The target was phosphoribosyl-dephospho-CoA transferase from Rhizobium.

Target sequence: MFADHPRLQSEPFVLEWSRRGWPLISRRPEPGERIGISVGLPLPPNAGKKRLSLVVQEHQIQSVDRPPTLNSVDHRAPSGWLPTLRTLDSLASRHGIEARVFGSLGWSVITGLNYLTATSDLDFLFYFHRDTNLVSLVEDLARIESAAPMRLDGELIRSDGAGVNWREFDGATGDVLVKSISGATMSAPAVFRDGGALQ

Starting nanobody, numbered sequentially along the chain: QVQLVESGGGLVQPGGSLRLSCAASGIISSLNTMGWYRQAPGKQRELVARSTSGGPPEYADSVKGRFTISRDNDKSTVYLQMNSLKPEDTAVYYCNIFNRYWRTIVRLGSWGQGTQVTVSS

Modelled complex:
């Protein structure tokens, strides 16, 4: 479905992406992208480890979804990661929050291609609610990471979709970087935690 | 991924009412942006009504005051109540759910079959 992107039609991986019907990732617009929805095509490491930029129109979009669920990724994870994945899933369940996986492991699950390398992080998303005890949550994440075979690169996602890195939240003595599809701003941790409701 | 099934269309006389339903196969959250769209023969698909978390619904000018979007997150369902129907409302109606947040994935492709609404005397 990339007929409207003639530069990308010369890329061999774009043809395979179109044939397979694999999804794209949402991204912030680049300069000069005025209309449409900015997306990226993340190539695996053996194809150059590059994200190709596209702009698509709303009528071309079948769905926009969260990345794969944390409990659906085991079949693509290294076996040594499985205890950490189970512990993270249990943590999310205890807090009543939804957990998703993105990055290298997420795209390995989505495409069946190998995105993982020896130094890959576990990239995950914890969608918290107003009642979530974020202090307890990030303390538990720190304990899990201390025993993990990989770095935990997790984002705490607020009800309006804005996100903060869990480690930055855990260690914060000042403002944290709040990221969203529209940009990034600095905010006090309490403002991040309490904002976004009803917005 | 969430799969969506539209229903509730049909043939109705001008001035009549219909209620469209959009059932999702997965859990939807208050974060999802949900909307109804329509496409008449020979025309481009247009937004009819959009519901977002925490904000007022958005309506196309041609349907304001006649159509009402609502949702029931417990049933994973979005509704479009259509009153005072006119022949120009004749179209295939589609629902869709867009989550335009940080770290989302986008699938390209055709929309589903939709549900036909025909307003004719």
């Amino acid at each position: 479905m990339f007929a409207d992107h003639p530069r990308l039609q010369s890329e061999p991986f774009v043809l395979e992406w179109s044939r397979r019907g694999w999804p794209l990732i949402s991204r912030r617009p680049e300069p000069g992208e005025r209309i449409g929805i900015s997306v990226g095509l993340p190539l695996p490491p053996n194809a150059g480890k590059k994200r190709l930029s596209l702009v698509v129109q709303e009528h071309q979009i079948q769905s926009v979804d969260r990345p794969p669920t944390l409990n659906s990724v085991d079949h693509r994870a290294p076996s040594g990661w499985l205890p950490t994945l189970r512990t993270l899933d249990s943590l999310a369940s205890r807090h009543g929050i939804e957990a998703r996986v993105f990055g290298s492991l997420g795209w390995s699950v989505i495409t069946g291609l190998n995105y993982l390398t020896a130094t890959s992080d576990l990239d995950f998303l914890f969608y918290f609610h107003r009642d979530t005890n974020l202090v307890s949550l990030v303390e538990d994440l720190a304990r899990i990471e201390s025993a993990a075979p990989m770095r935990l690169d997790g984002e705490l996602i607020r009800s309006d979709g804005a996100g903060v890195n869990w480690r930055e939240f855990d260690g914060a003595t000042g403002d944290v970087l709040v990221k969203s599809i529209s940009g990034a701003t600095m905010s006090a941790p309490a403002v991040f935690r309490d904002g976004g409701a009803l917005q | 991924q969430v799969q969506l099934v539209e229903s509730g269309g049909g043939l109705v006389q001008p001035g009549g009412s219909l209620r469209l339903s959009c059932a999702a196969s997965g859990i939807i959250s208050s974060l999802n942006t949900m909307g109804w769209y329509r496409q008449a023969p020979g025309k481009q698909r247009e937004l009819v009504a959009r519901s977002t978390s925490g904000g007022p619904p958005e309506y196309a000018d041609s349907v304001k005051g006649r159509f009402t979007i609502s949702r029931d997150n417990d049933k994973s369902t979005v509704y479009l109540q259509m009153n005072s129907l006119k022949p120009e409302d004749t179209a295939v109606y589609y629902c869709n759910i867009f989550n335009r947040y940080w770290r989302t994935i986008v699938r390209l492709g055709s929309w589903g079959q939709g549900t036909q609404v025909t307003v004719s005397s």

All structures described here, and all gains and losses in binding, were computed rather than measured.

The first mutant combined I27→P, N99→Q, Y101→D and G109→A, which together shifted predicted binding favorably. In the binder's CDR3 loop, Y101 had rested against the target's D160 and G161, whereas the negatively charged D101 formed a salt bridge with target R66. Nearby, binder Q99 and I97 gained backbone hydrogen bonds to target V64. A109 gave up a backbone bond to target Q60, and position 27, in CDR1, made no lasting contact before or after. The new charge pair and backbone pairing plausibly outweighed the losses, although no single replacement could be credited. This mutant became the current lead.

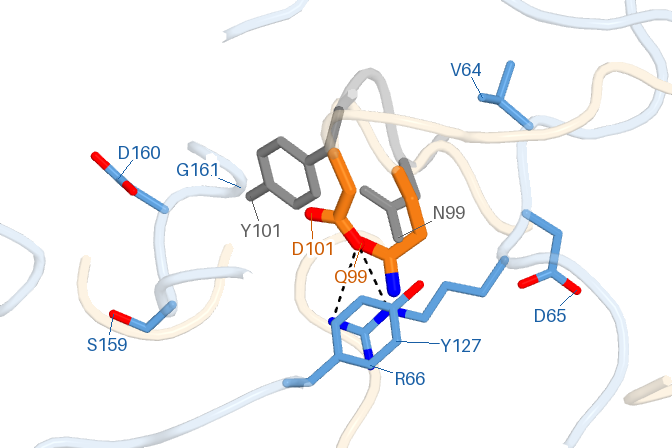
Y101→D and N99→Q, with old side chains in gray, new ones in orange, and target residues including V64, R66, D160 and G161 in blue. Only one of the repeated predictions is pictured each time, with dashes for its possible hydrogen bonds; the text follows the consensus of the predictions, so the two can differ.

Modeling suggested that, upon D101→S, the binder lost much of its affinity relative to the current lead. The short, neutral serine could not keep the salt bridge to target R66, and it only grazed the target's S26, G161 and I181. Because this replacement came alone, it supported the inference that a negative charge at position 101 was valuable.

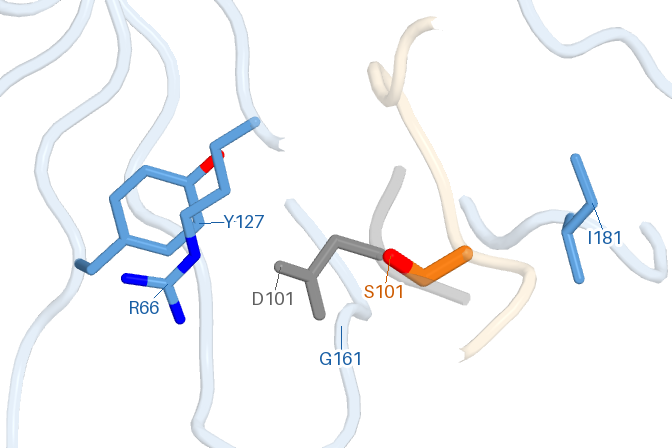
D101→S with target R66, Y127, G161 and I181.

As a result of I97→V and T104→L in CDR3, predicted affinity fell below that of the current lead. V97 no longer made the backbone bond to target V64. L104 kept its backbone bonding to target S26 and reached target R66, but it lacked the hydroxyl through which threonine had also bonded to S26. Either loss could have contributed, and neither replacement was kept.

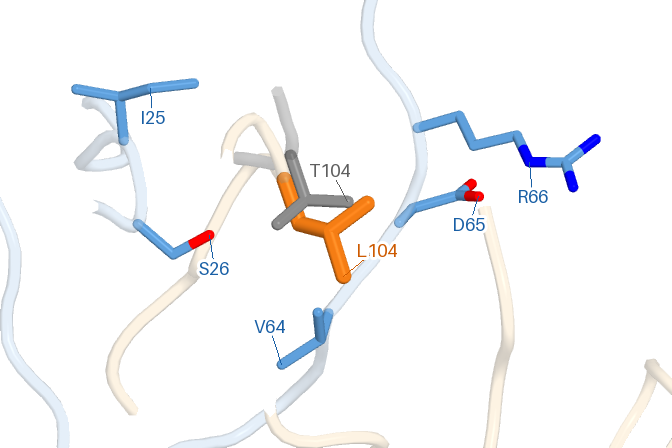
T104→L with target I25, S26, V64, D65 and R66.

The G54→F mutant was predicted to be a worse binder than the current lead. Neither residue at this CDR2 position touched the target consistently, so direct contacts did not explain the result. Elsewhere, binder Y37 lost its hold on target E58. Glycine permits backbone shapes that other residues resist, which made an indirect effect through the loop possible.

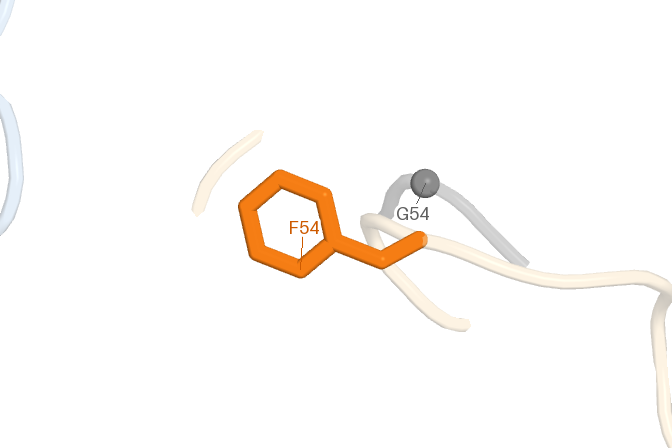
G54→F, with the earlier binder laid onto the new pose and no target residue near enough to draw.

Put simply, I105→L with L108→F made the modeled binder stick far less tightly than the current lead. In CDR3, I105 had lain against the target's P23 and I110, while L108 had nestled among its M1, L24, V56, Q60 and I61. The mutant could not be placed reliably on the target, so its contacts were unknown. Both replacements preserved hydrophobic character, suggesting that shape or size mattered at one or both sites.

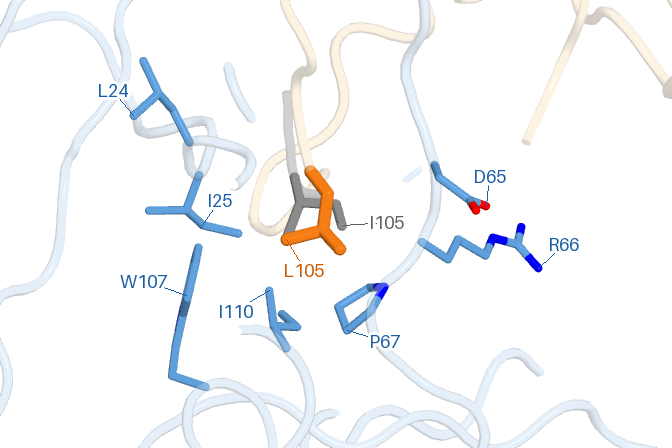
I105→L with target L24, D65, P67, W107 and I110.

T104→H, when placed in the current lead, shifted predicted binding unfavorably. Histidine behaved much as leucine had: it preserved the backbone bonding to target S26 and added contact with target R66, but lost the side-chain hydrogen bond to S26. The shared pattern suggested that threonine's small, well-placed hydroxyl was worth more than the extra reach of a larger residue.

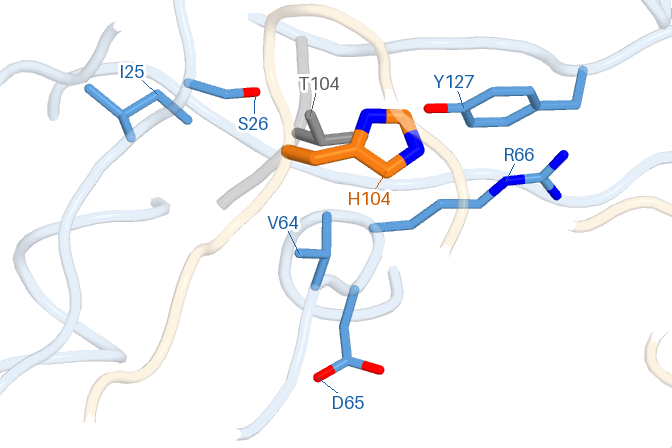
T104→H with target S26, V64, D65, R66 and Y127.

Modeling indicated that, upon N96→D, the binder lost a great deal of affinity compared with the current lead. N96, at the base of CDR3, had hydrogen-bonded to the backbone of target Q62, and no dependable binding arrangement emerged for the mutant. Aspartate resembles asparagine in shape, but it is charged and normally cannot donate a side-chain hydrogen bond. It may therefore have been a poor neighbor for the target's backbone carbonyls.

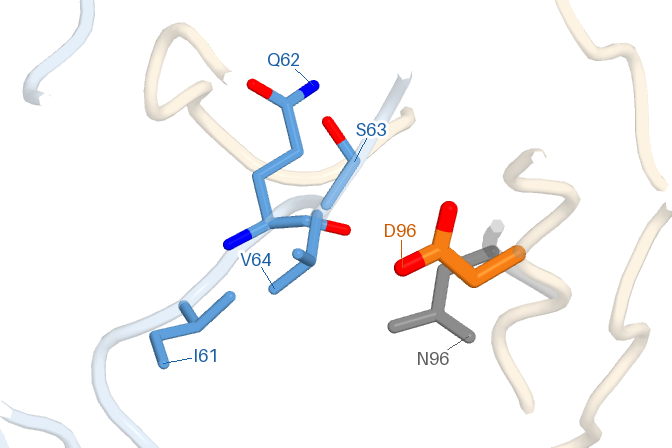
N96→D laid onto the earlier design's pose, with target I61, Q62, S63 and V64.

As a result of L108→S, computed affinity dropped far below that of the current lead. Leucine had occupied the largely nonpolar patch around the target's M1, L24, V56 and I61, and with serine the binder's position became uncertain. A small polar side chain offers little to bury against such a surface, so this lone replacement pointed to L108 as a hydrophobic anchor.

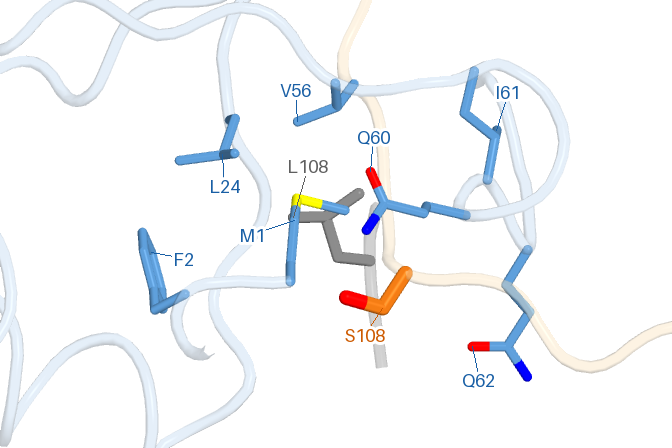
L108→S with target M1, L24, V56, Q60 and I61.

The L31→N mutant was predicted to be a better binder than the current lead. In that lead, L31 of CDR1 had no persistent partner. Asparagine hydrogen-bonded to the backbone of target D160 and lay against both D160 and target L198, while binder S30 gained a backbone bond to target S159. An amide apparently suited this polar stretch better than a hydrocarbon did. The mutant became the current lead.

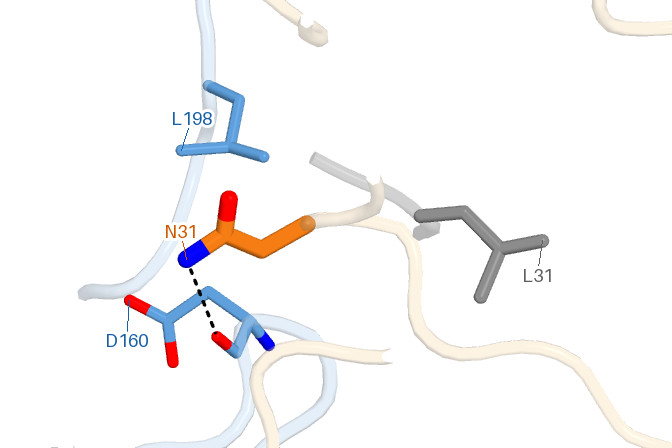
L31→N, with the earlier binder laid onto the new pose, beside target D160 and L198.

In short, S29→N with Q99→H was expected to make the binder stick less tightly than the current lead. In CDR1, S29 had brushed the target's R66 and S159 through G161, whereas N29 found no regular partner, and binder S30 lost its bonds to S159. H99 retained the backbone bond to target V64 but lost glutamine's hydrogen bond to target D65. Disturbed hydrogen bonding in either loop could have been responsible.

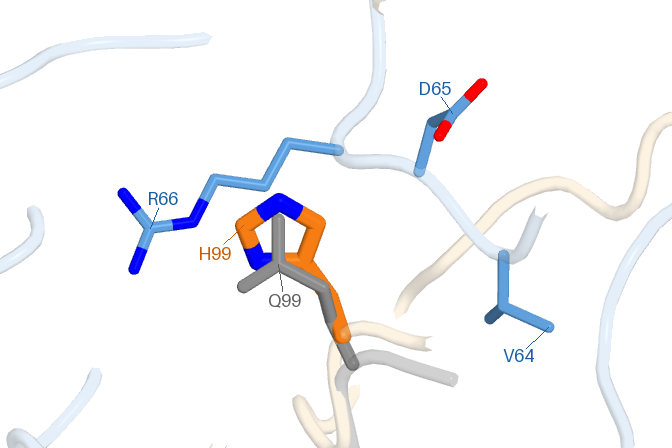
Q99→H with target V64, D65 and R66.

R107→S, introduced into CDR3 of the current lead, shifted predicted binding favorably. Serine gave up arginine's contact with target P23 but kept the backbone bonds to target Q62 and S63. This position therefore seemed to work chiefly through its main chain. The local contacts did not explain the gain, although a long, flexible arginine may have been costly to hold in place. S107 was carried forward.

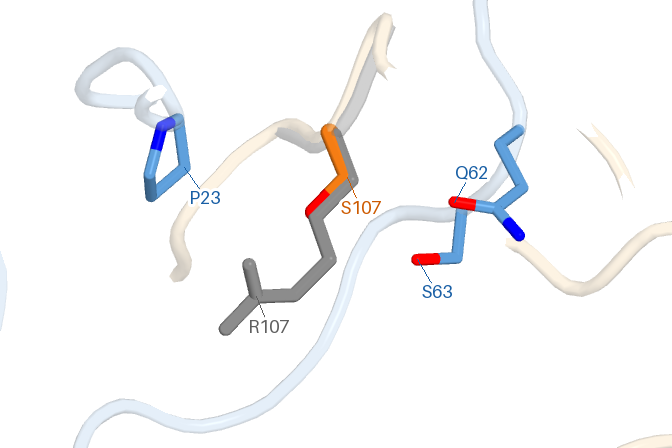
R107→S with target P23, Q62 and S63.

Modeling suggested that, upon S53→K, D101→N, S107→T and L108→I, the binder lost much of the current lead's affinity. T107 preserved the backbone bonds, I108 touched the same target residues as leucine, and K53 in CDR2 lost only a glancing contact with target L198. N101 bonded to the backbone of target D160 but had no salt bridge to target R66. That loss echoed D101→S and was a plausible cause, though this mutant did not isolate it.

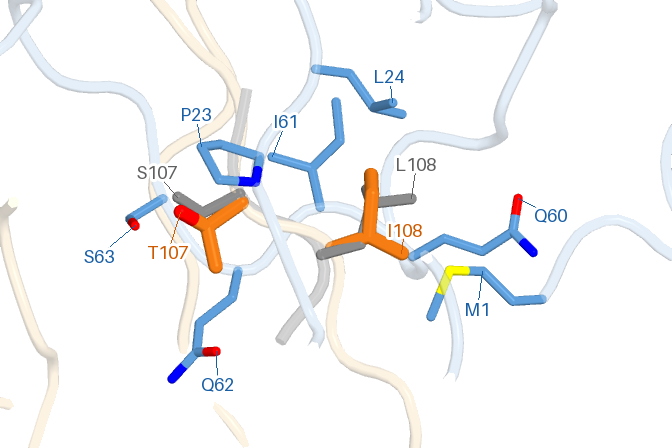
L108→I and S107→T with target M1, P23, L24, I61, Q62 and S63.

As a result of S53→Q, G54→S, L108→S and S110→F, predicted affinity fell steeply from that of the current lead. No trustworthy complex was obtained. Binder S53, G54 and S110 had only skimmed the target, whereas L108 had been seated in the nonpolar patch. Since L108→S had already been very damaging alone, it probably sufficed here, and little could be learned about its companions.

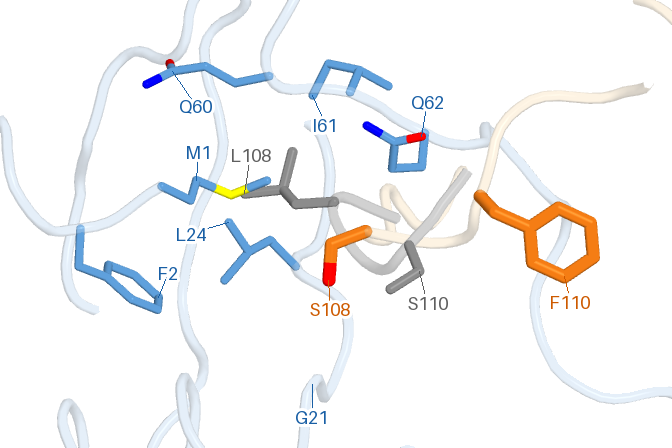
L108→S and S110→F with target M1, G21, L24, Q60, I61 and Q62.

The mutant carrying S30→G, W102→D, R103→I and I105→V was predicted to be a far worse binder than the current lead. Its placement was unresolved, leaving only the old contacts as a guide. Binder W102 had spread across the target's R28, E155, I157, K179 and S180, a surface that a small aspartate could hardly cover. However, S30 had bonded to target S159, R103 had touched target F102 and L125, and I105 had met target P23, P67, W107 and I110, so the damage may have been shared.

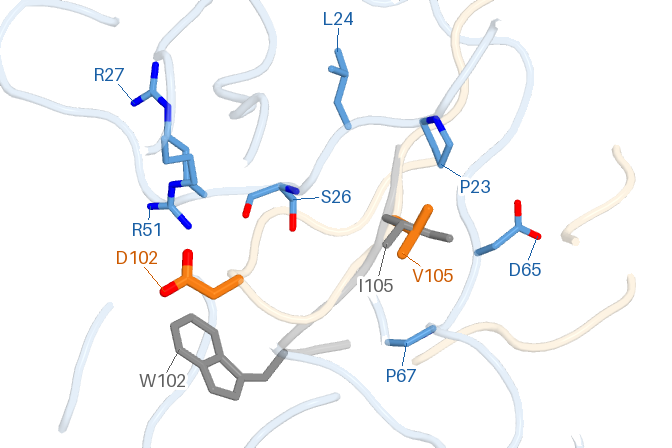
I105→V and W102→D with target P23, L24, S26, R27, D65 and P67.

Put simply, V106→F made the modeled binder stick far less tightly than the current lead. V106, in CDR3, had paired its backbone with target L24 and fitted its side chain among the target's L24, S26, V39, I61 and V64. The mutant had no well-defined position on the target. A site that enclosed valine so closely probably lacked room for an aromatic ring.

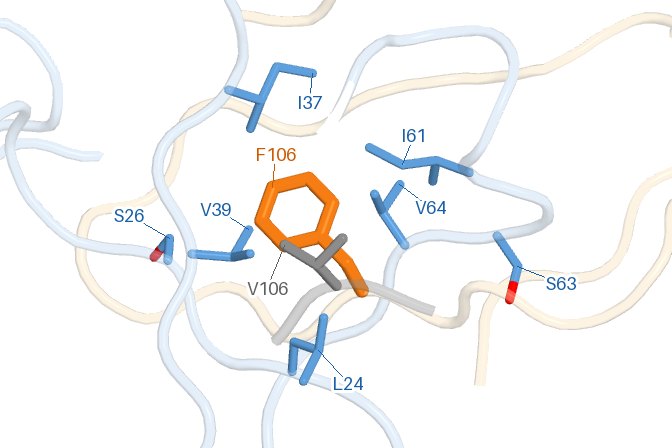
V106→F with target L24, S26, V39, I61 and V64.

R50→K and R103→G, when placed together in the current lead, shifted predicted binding favorably. K50 in CDR2 conserved the positive charge and the salt bridge with target E58. G103 largely vacated the target's F102 and L125, and binder W102 took up contact with both while leaving target R28 and I157. Glycine may have supplied the room or flexibility for tryptophan to reach these hydrophobic partners, though its effect could not be separated from that of K50. Both replacements were kept.

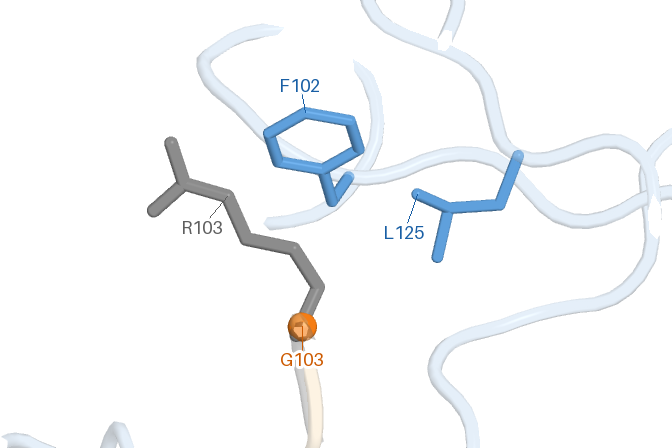
R103→G with target F102 and L125.

Modeling indicated that, upon D101→N and S107→P, the binder lost affinity heavily relative to the current lead. No credible bound arrangement emerged, but chemistry offered possible reasons. Asparagine removed the charge that had paired with target R66. Proline lacks a backbone NH and restricts the chain, so it was unlikely to preserve the pairing of S107 with target Q62 and S63.

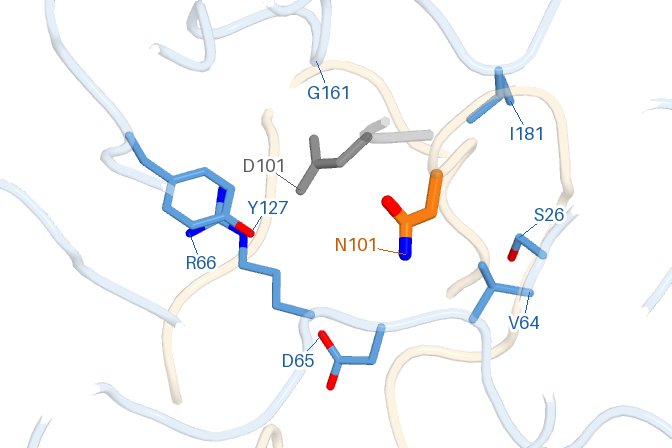
D101→N laid onto the earlier design's pose, with target residues including R66, Y127, G161 and I181.

As a result of T104→D and V106→A, much of the current lead's computed affinity was lost. The new contacts could not be established. Aspartate replaced the hydroxyl that had bonded to target S26 and would have brought a negative charge near target D65. Alanine probably underfilled the site that phenylalanine had seemed to overfill, although the two replacements were not tested separately.

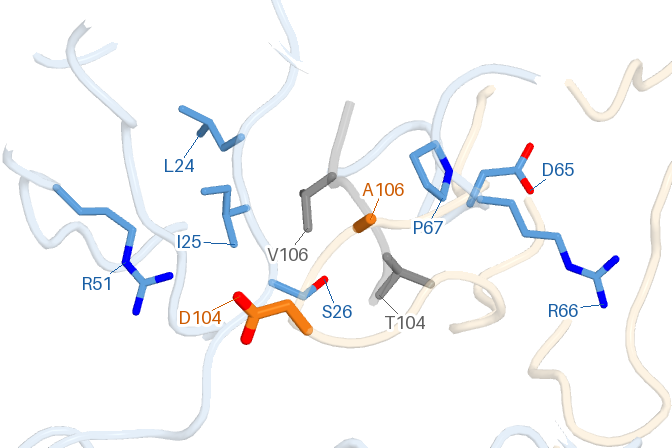
V106→A and T104→D laid onto the earlier design's pose, with target L24, S26, D65 and R66.

The best design overall was the lead that had acquired R50→K and R103→G, on top of I27→P, L31→N, N99→Q, Y101→D, R107→S and G109→A. It was predicted to bind far better than the starting nanobody, and its interface was modeled with confidence.

Final sequence: QVQLVESGGGLVQPGGSLRLSCAASGPISSNNTMGWYRQAPGKQRELVAKSTSGGPPEYADSVKGRFTISRDNDKSTVYLQMNSLKPEDTAVYYCNIFQRDWGTIVSLASWGQGTQVTVSS

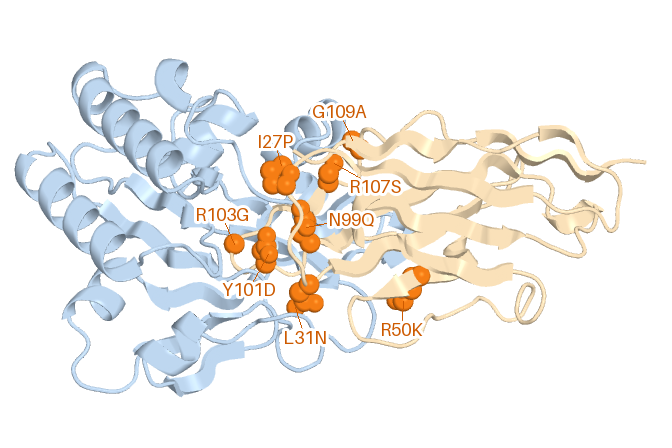
The whole final complex, with the target in pale blue, the binder in pale orange, and side chains that differ from the start as orange spheres.

Taken together, the predictions favored a binder whose CDR3 paired backbone to backbone with the target. Binder positions 97 and 99 bonded to target V64, and positions 104 through 107 bonded to the target's L24, S26, Q62, S63 and D65. Along this stretch, the favored side chains were closely fitted: threonine at 104 for its bond to target S26, a compact valine at 106, and a hydrophobic leucine at 108. Isoleucine stayed at 105, though its alternatives were tried only in combination, and a small serine served better than arginine at 107.

Around that core, the models favored a negative charge at 101 facing target R66, and they retained a positive charge at 50 facing target E58. Neutral amides suited positions 31, 96 and probably 99, where they could hydrogen-bond to the target. A broad tryptophan at 102 beside a glycine at 103 covered the target's F102 and L125.

The replacements to avoid, by these predictions, were those that neutralized 101, put an acid at 96, enlarged 104 or 106, made 108 small and polar, or placed an aromatic ring at 54. Proline within the backbone-paired stretch was also suspect.